# Mutating a minibinder against a bacterial DUF4143 domain-containing protein

Target sequence: MNPKKVYCVDNGVVFVTSPSFTRDEGRRLENMVFAELRRRYSEIFYYNENRKECDFIVVRNSVPQLAIQVCYALTAENRKREVDGLLDALSFFKMGHGLILTYNQHDKFSVGDKTIEALPVSEYFKD

Starting binder: SEEAEAKALFERLKALVEANRDKFPNAELSERKLQLADGKEITGVFSNYVSPDPDDPDRPPKLTRSPDSLRKLIEEVKAQ

Predicted complex (target, then binder):
Amino acid sequence: MNPKKVYCVDNGVVFVTSPSFTRDEGRRLENMVFAELRRRYSEIFYYNENRKECDFIVVRNSVPQLAIQVCYALTAENRKREVDGLLDALSFFKMGHGLILTYNQHDKFSVGDKTIEALPVSEYFKD
Amino acid sequence: SEEAEAKALFERLKALVEANRDKFPNAELSERKLQLADGKEITGVFSNYVSPDPDDPDRPPKLTRSPDSLRKLIEEVKAQ
């Protein structure tokens, strides 16, 4: 990744470059999701094949049951990558539904016979 | 077959990690069969490769199935 900080040339003003700030928040959100998933499920895997990745695959009784991408914010710049990684995992495991857990975004859409729902982490784990 | 190749690569990876256990004290490698919705099984290999770097973020075990991905893991272990 690119430089994480722009020089501050004025003592009263600090610039924070977007990638470093967003990446730190993304990692924290991923860690929160993993901690909660571990409380609920015994088998959780990270999927990474052919440069496609999906953050969490939950398995129960030898059956893949959840495919979860964690993304702090879906933007025009990252949406294709996040969705394509999830779709690859869904195809690989023969699953019809995938989740994108976000900070505060909602969406629901279909790609072929797959459905993808994006919703906030706090809403998904509410109970 | 691709399944047979993946199995052979997993056994090779397992042996390589054991031969270098001092560099991979926390690595856990297992074979896992999963039942897919279409009635087929994934008969591939699943590895739990844990980085020795203490600053590495917590991640669940990596699910590695394809022969290409297993070859990459073997090369990573050999490079340590």
């Amino acid at each position: 990744m690119n430089p994480k900080k722009v020089y501050c040339v004025d003592n009263g003003v600090v610039f924070v470059t977007s990638p470093s700030f967003t990446r730190d928040e993304g990692r924290r959100l991923e860690n929160m999701v993993f901690a909660e998933l571990r409380r609920r499920y015994s088998e959780i895997f990270y999927y990474n094949e052919n440069r496609k990745e999906c953050d969490f695959i939950v398995v129960r009784n030898s059956v893949p049951q959840l495919a979860i991408q964690v993304c702090y914010a879906l933007t025009a710049e990252n949406r294709k990558r996040e969705v394509d990684g999830l779709l690859d995992a869904l195809s690989f495991f023969k699953m019809g539904h995938g989740l994108i857990l976000t900070y505060n975004q909602h969406d629901k859409f279909s790609v072929g016979d797959k459905t993808i729902e994006a919703l906030p982490v706090s809403e998904y784990f509410k109970d | 077959s691709e399944e047979a190749e993946a199995k052979a690569l997993f056994e090779r990876l397992k042996a390589l990690v054991e031969a270098n256990r001092d560099k991979f004290p926390n690595a856990e490698l297992s074979e896992r069969k999963l039942q897919l919705a279409d009635g087929k099984e994934i008969t591939g290999v699943f590895s739990n490769y844990v980085s020795p770097d203490p600053d590495d973020p917590d991640r669940p075990p990596k699910l590695t199935r394809s022969p290409d991905s297993l070859r990459k893991l073997i090369e990573e272990v050999k490079a340590q």

All structures and binding effects described here are computed predictions, not measurements.

## 1. Thr43Leu

Binder Thr43 lies in a loop and makes no steady contact with the target. What does Thr43Leu do?

The modelled interaction stays about the same. Leucine finds no partner either, and although binder Arg32 and Leu34 lose some packing, the starting design remains the parent.

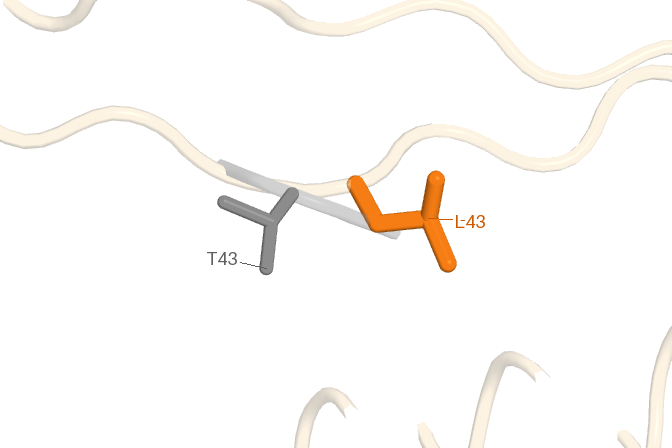
Thr43Leu, with the old side chain gray and the new one orange; target residues, blue in close-ups, are too distant to appear. Only one of the repeated predictions is pictured each time, with dashes for its possible hydrogen bonds; the text follows the consensus of the predictions, so the two can differ.

## 2. Leu63Gln

Binder Leu63, on a strand, rests against target Phe45 and Phe93 and pairs its backbone with Tyr46. How does Leu63Gln fare?

The modelled interaction gets weaker. The binder shifts, and glutamine lies against Tyr46 without the backbone bond or the phenylalanine contacts. A polar amide probably suits this aromatic patch poorly.

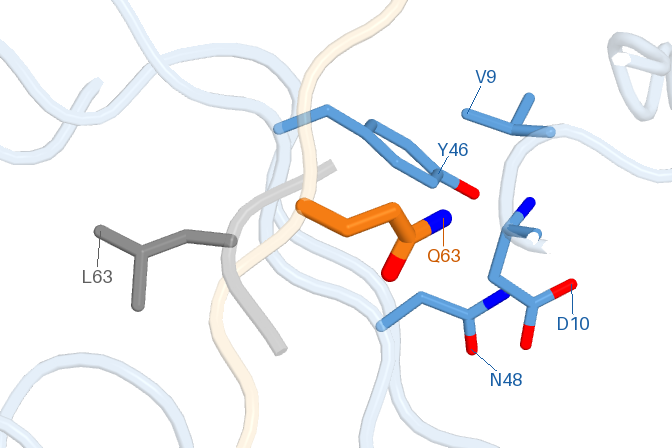
Leu63Gln with target Val9, Asp10, Tyr46 and Asn48, the parent overlaid on the new pose.

## 3. Asp38Asn

Binder Asp38 sits in a loop against target Lys94. What happens when Asp38Asn removes its charge?

Predicted binding is essentially unchanged. Asparagine only grazes Lys94, and binder Ile42 loses contact with target Phe93. The charge seems to contribute little.

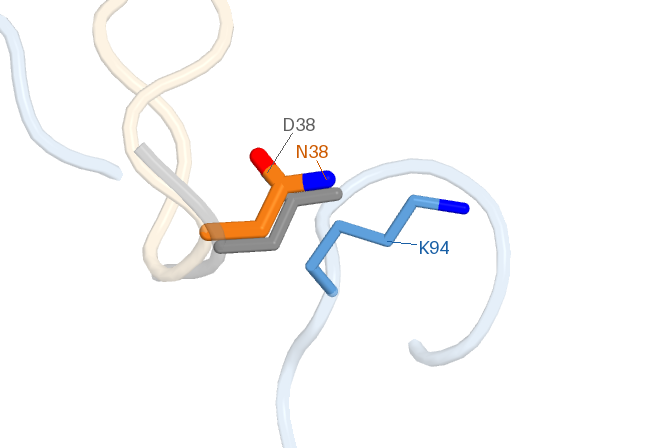
Asp38Asn beside target Lys94.

## 4. Ser69Ala

Ser69, in the binder's second helix, hydrogen-bonds to target Glu49. What is the effect of Ser69Ala?

The modelled interaction holds level. Alanine has no hydroxyl and scarcely reaches Glu49, so that bond looks dispensable.

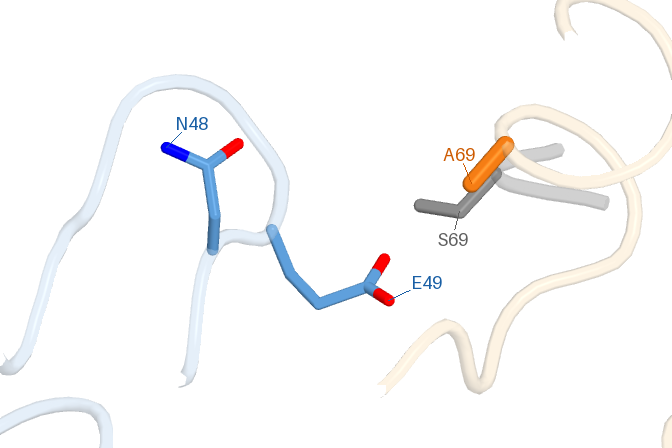
Ser69Ala near target Asn48 and Glu49.

## 5. Leu63Ser

Leu63Ser puts a small polar side chain where the binder meets target Phe45, Phe93 and the Tyr46 backbone. What follows?

The result is a weaker modelled interaction. Serine still touches Phe45, but the pose moves, the Tyr46 bond is lost, and binder Pro60 leaves target Ile44 and Phe45. Together with glutamine, this suggests that leucine's hydrophobic bulk holds the strand in place.

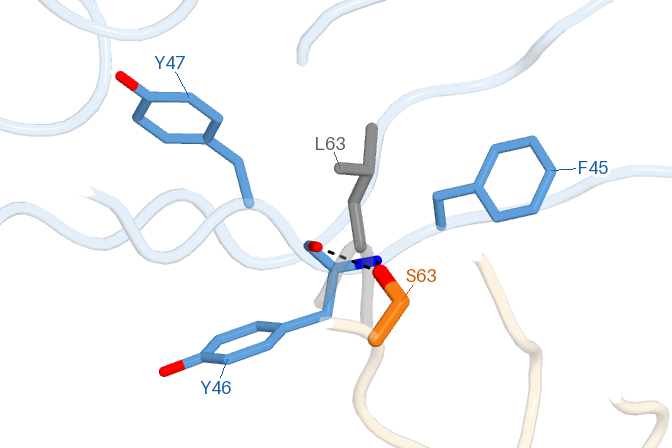
Leu63Ser with target Phe45, Tyr46 and Tyr47, the parent overlaid on the new pose.

## 6. Gln35Lys

Binder Gln35, on another strand, forms a backbone hydrogen bond with target Ser62. How does Gln35Lys compare?

The modelled interaction gets stronger, and this variant becomes the parent. Lysine keeps the backbone bond and adds no steady contact, while binder Arg32 stops leaning on Ser62. The contacts do not explain the gain.

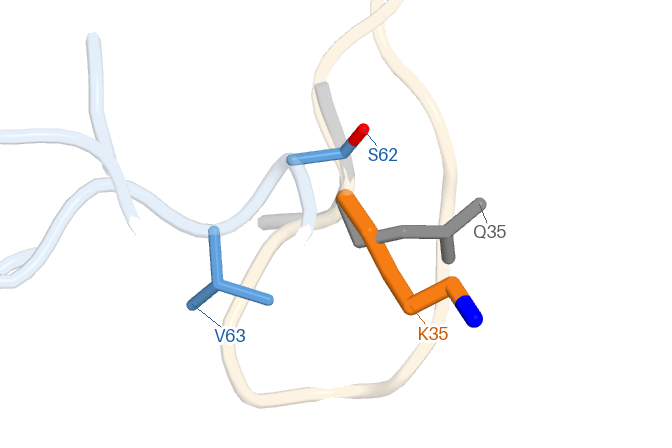
Gln35Lys beside target Ser62 and Val63.

## 7. Lys35Ser

Binder Lys35 now supplies the backbone bond to target Ser62. What does shortening it with Lys35Ser do?

It weakens the modelled interaction, although the bond survives. Lysine, glutamine and serine all make that bond, so their differences may reflect side-chain length or charge.

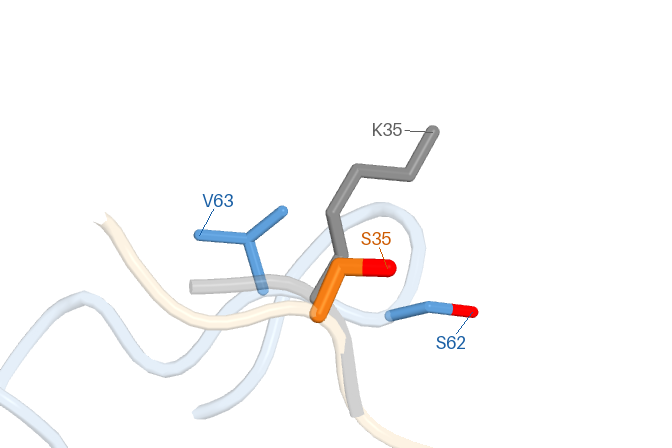
Lys35Ser beside target Ser62 and Val63.

## 8. Ser69His

In this parent, binder Ser69 only brushes target Asn48, Glu49 and Asn50. What comes of adding a ring with Ser69His?

The modelled interaction weakens. Histidine lies against Asn48 and hydrogen-bonds to it, but binder Ser66 loses a bond to Glu49 and binder Pro61 leaves target Phe45. Since alanine was tolerated, the larger ring may be disturbing its neighbours.

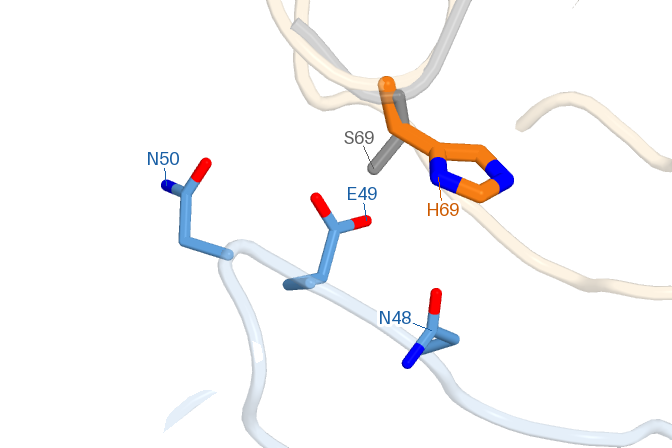
Ser69His with target Asn48, Glu49 and Asn50.

## 9. Asp58Gly

Binder Asp58, in a loop, lies against target Phe34. What happens when Asp58Gly removes the side chain?

There is no clear change in predicted binding. Glycine makes only glancing contact with Phe34, suggesting that this packing matters little.

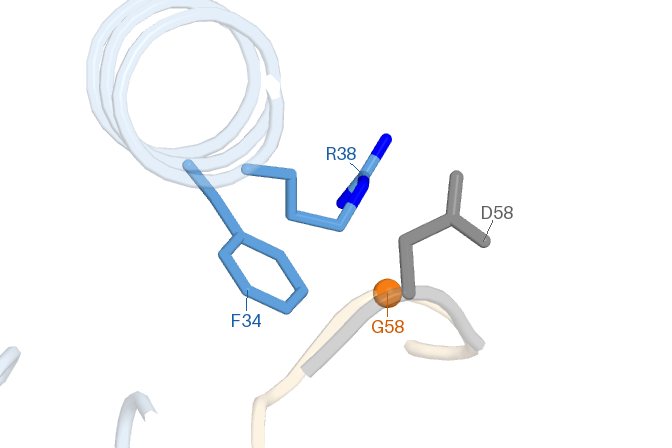
Asp58Gly near target Phe34 and Arg38.

## 10. Ser66Asn

Binder Ser66, in a loop, hydrogen-bonds to target Glu49 through both backbone and side chain. How does Ser66Asn fare?

A weaker modelled interaction results. Asparagine bonds to target Asn50 instead, and binder Arg65 slips off target Phe92. Serine's short hydroxyl side chain probably fits Glu49 better than the longer amide.

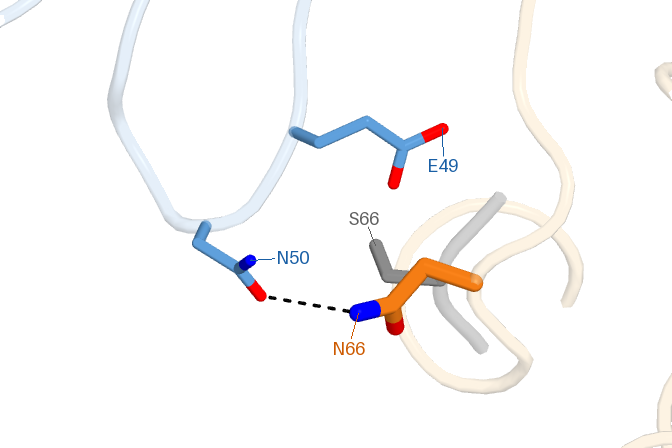
Ser66Asn with target Glu49 and Asn50.

## 11. Arg65Lys

Binder loop residue Arg65 lies against target Glu49 and Phe92, hydrogen-bonds to Tyr47, forms a salt bridge with Asp88 and makes a backbone bond to Glu49. What does Arg65Lys, which keeps the charge, do?

The modelled interaction gets weaker. Lysine retains the backbone bond and the Phe92 contact but loses the rest. Arginine's broad guanidinium group can likely bridge partners that a single amine cannot.

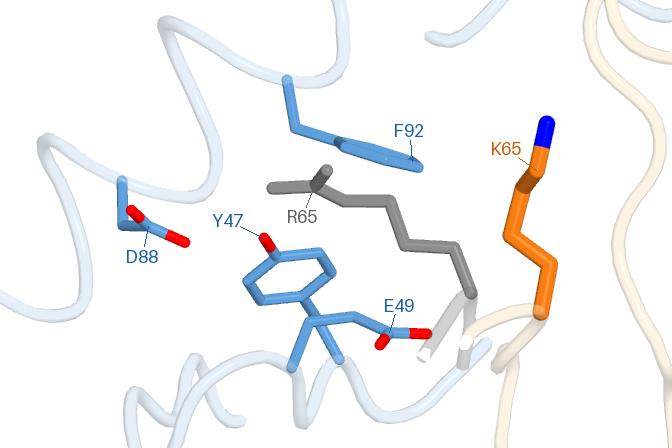
Arg65Lys among target Tyr47, Glu49, Asp88 and Phe92.

## 12. Leu36Asp

Binder Leu36, on the same strand as Lys35, rests against target Phe93 and Lys94. What happens when Leu36Asp puts an acid there?

The modelled interaction gets much stronger, making this variant the parent. Aspartate still touches both residues, while binder Ala37 gains a backbone hydrogen bond with Phe93 and contact with target Met95, and binder Lys35 reaches target Val63.

The shorter side chain may let this stretch settle closer to the target. Attraction to Lys94 could also help, though no salt bridge appears.

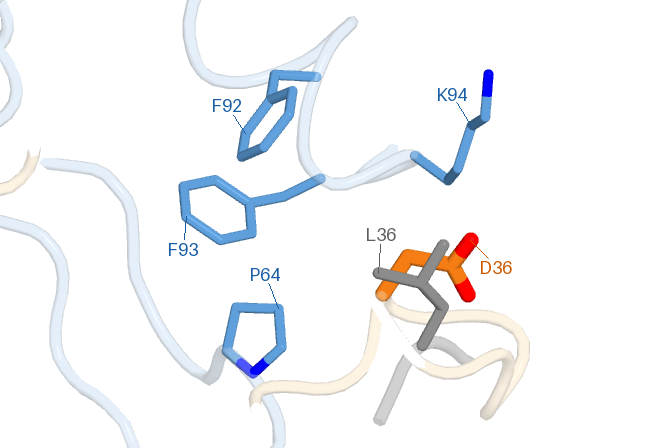
Leu36Asp with target Pro64, Phe92, Phe93 and Lys94.

## 13. Ser66Asn

Binder Ser66 still holds target Glu49 through backbone and side chain. How does Ser66Asn behave in the new parent?

Once more the modelled interaction is weaker. Asparagine switches to target Asn50, binder Arg65 and Ser69 lose contacts with Glu49, and binder Val45 leaves target Phe92. A new bond from binder Lys62 to target Asn48 apparently cannot make up for loosening the grip on Glu49.

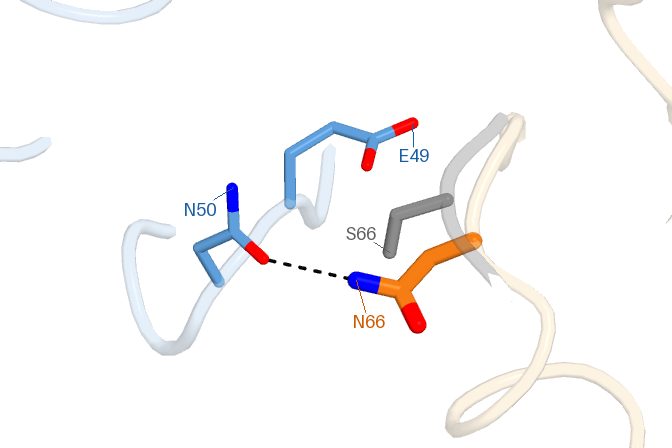
Ser66Asn in the new parent, with target Glu49 and Asn50.

## 14. Asp58Asn

Binder Asp58 now forms a salt bridge with target Arg38 as well as touching Phe34. What does Asp58Asn change?

Predicted binding stays about level. Asparagine trades both contacts for packing against target Asn31, and binder Leu63 loses a backbone bond with target Asn48. The salt bridge seems to be worth little.

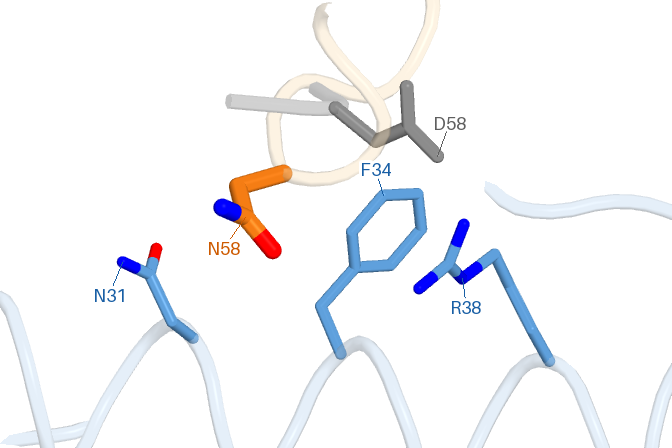
Asp58Asn with target Asn31, Phe34 and Arg38.

## 15. Pro57Asn

Binder Pro57, in the same loop, has no lasting contact with the target. What is the effect of Pro57Asn?

The modelled interaction is much as before. The new residue's backbone bonds to target Arg38, while binder Asp58 loses its salt bridge there and binder Leu63 its bond to target Asn48. Gain and losses may roughly cancel.

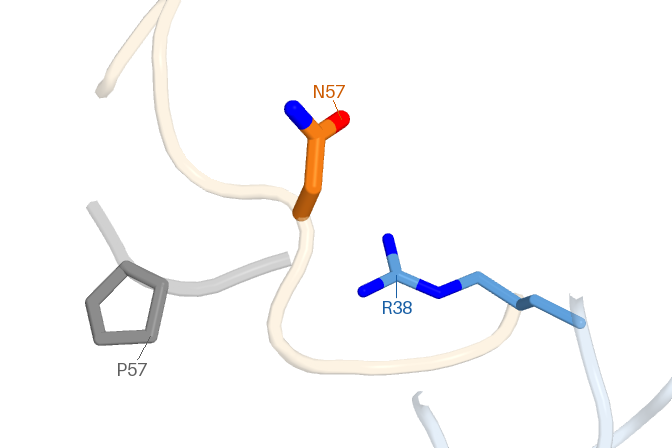
Pro57Asn near target Arg38, the parent overlaid on the new pose.

## 16. Asp58Glu

Asp58Glu lengthens the binder acid that meets target Phe34 and Arg38. Does the extra reach matter?

It makes no real difference to the modelled interaction. Like asparagine, glutamate moves to target Asn31, and binder Leu63 loses its bond to target Asn48. With glycine also tolerated, this position appears permissive.

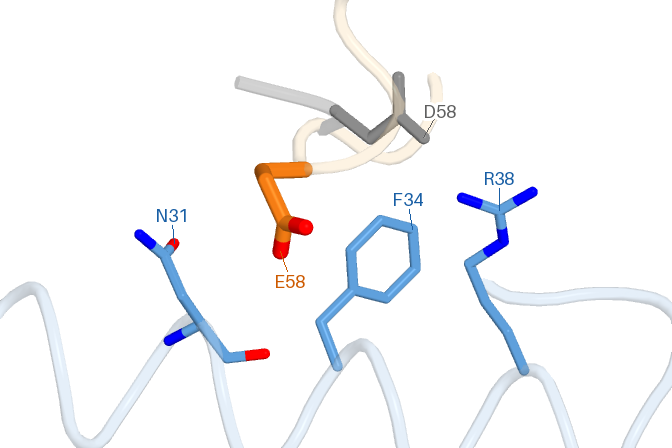
Asp58Glu with target Asn31, Phe34 and Arg38.

## 17. Arg65Glu

In this parent, binder Arg65 lies against target Glu49 and Phe92 and bonds to Glu49 through its backbone. What does reversing the charge with Arg65Glu do?

The modelled interaction gets weaker. Glutamate keeps those contacts but places a negative charge beside Glu49, and binder residues 35 to 37 lose contacts with target Val63 and Phe93. Repulsion is a likely contributor, though the lysine variant suggests that arginine's shape matters too.

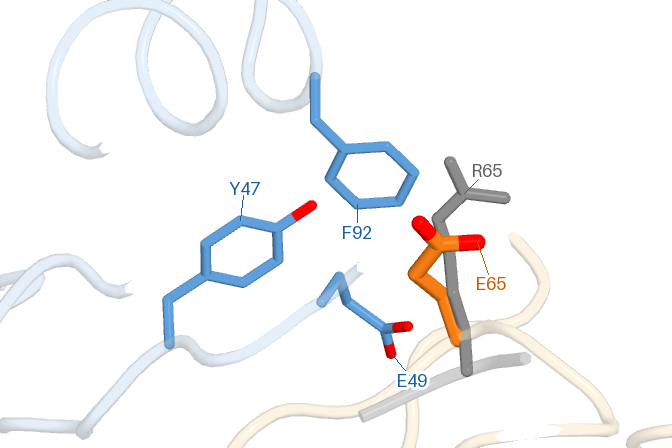
Arg65Glu with target Tyr47, Glu49 and Phe92.

## 18. Arg59Asn

Binder loop residue Arg59 only skims target Arg27, Glu30 and Phe34. How does Arg59Asn fare?

It gives a weaker modelled interaction. Asparagine just brushes Phe34, binder Pro57 bonds to target Arg38 in place of Asp58, and binder Leu63 loses its bond to target Asn48. The same changes were harmless with Pro57Asn, so the cause is unclear; losing a positive charge near Glu30 may contribute.

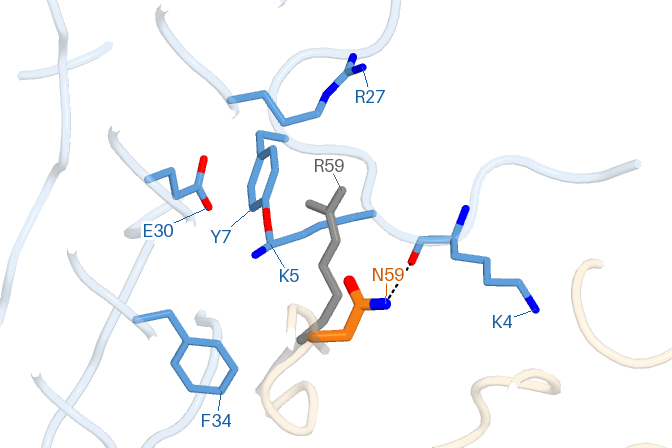
Arg59Asn with nearby target residues, including Arg27, Glu30 and Phe34.

## What this target wants from a binder

The best design is Gln35Lys/Leu36Asp, whose modelled interaction is much stronger than the starting binder's and whose interface is confidently predicted.

Final binder: SEEAEAKALFERLKALVEANRDKFPNAELSERKLKDADGKEITGVFSNYVSPDPDDPDRPPKLTRSPDSLRKLIEEVKAQ

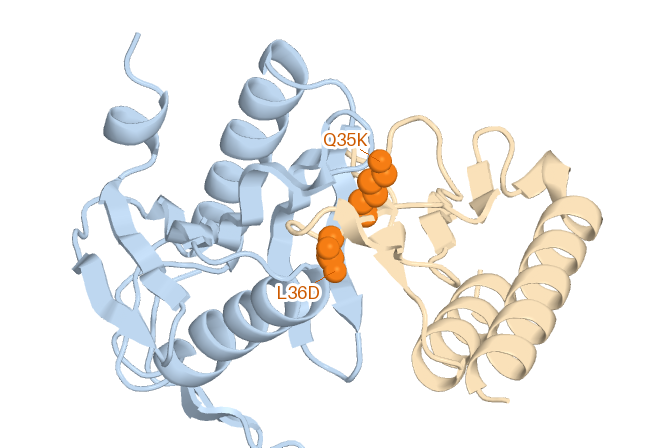
The final complex, with the target pale blue, the binder pale orange and the Gln35Lys/Leu36Asp side chains as orange spheres.

The predictions favor backbone pairing supported by hydrophobic packing. Binder Pro61 and Leu63 pair with the target strand at Tyr46, and Leu63 covers target Phe45, where leucine is preferred to glutamine or serine. Binder Pro60 lies among target Phe34, Ile44, Phe45, Tyr46 and Phe56, and binder Ile42 against target Phe92 and Phe93, though neither was mutated.

Along binder positions 35 to 37, whose backbone bonds to target Ser62 and Phe93, the predictions favor a long, positive lysine at 35 and, most markedly, a short, acidic aspartate at 36. Around target Glu49 they favor binder arginine at 65, serine at 66 and a small residue at 69. Arginine is also preferred at binder position 59, despite its light contacts.

Binder positions 38, 43, 57 and 58 tolerate the mutations tried. The predictions argue against polar residues at 63, serine at 35, lysine or an acid at 65, and larger side chains at 66 and 69, even when these bring a new hydrogen bond.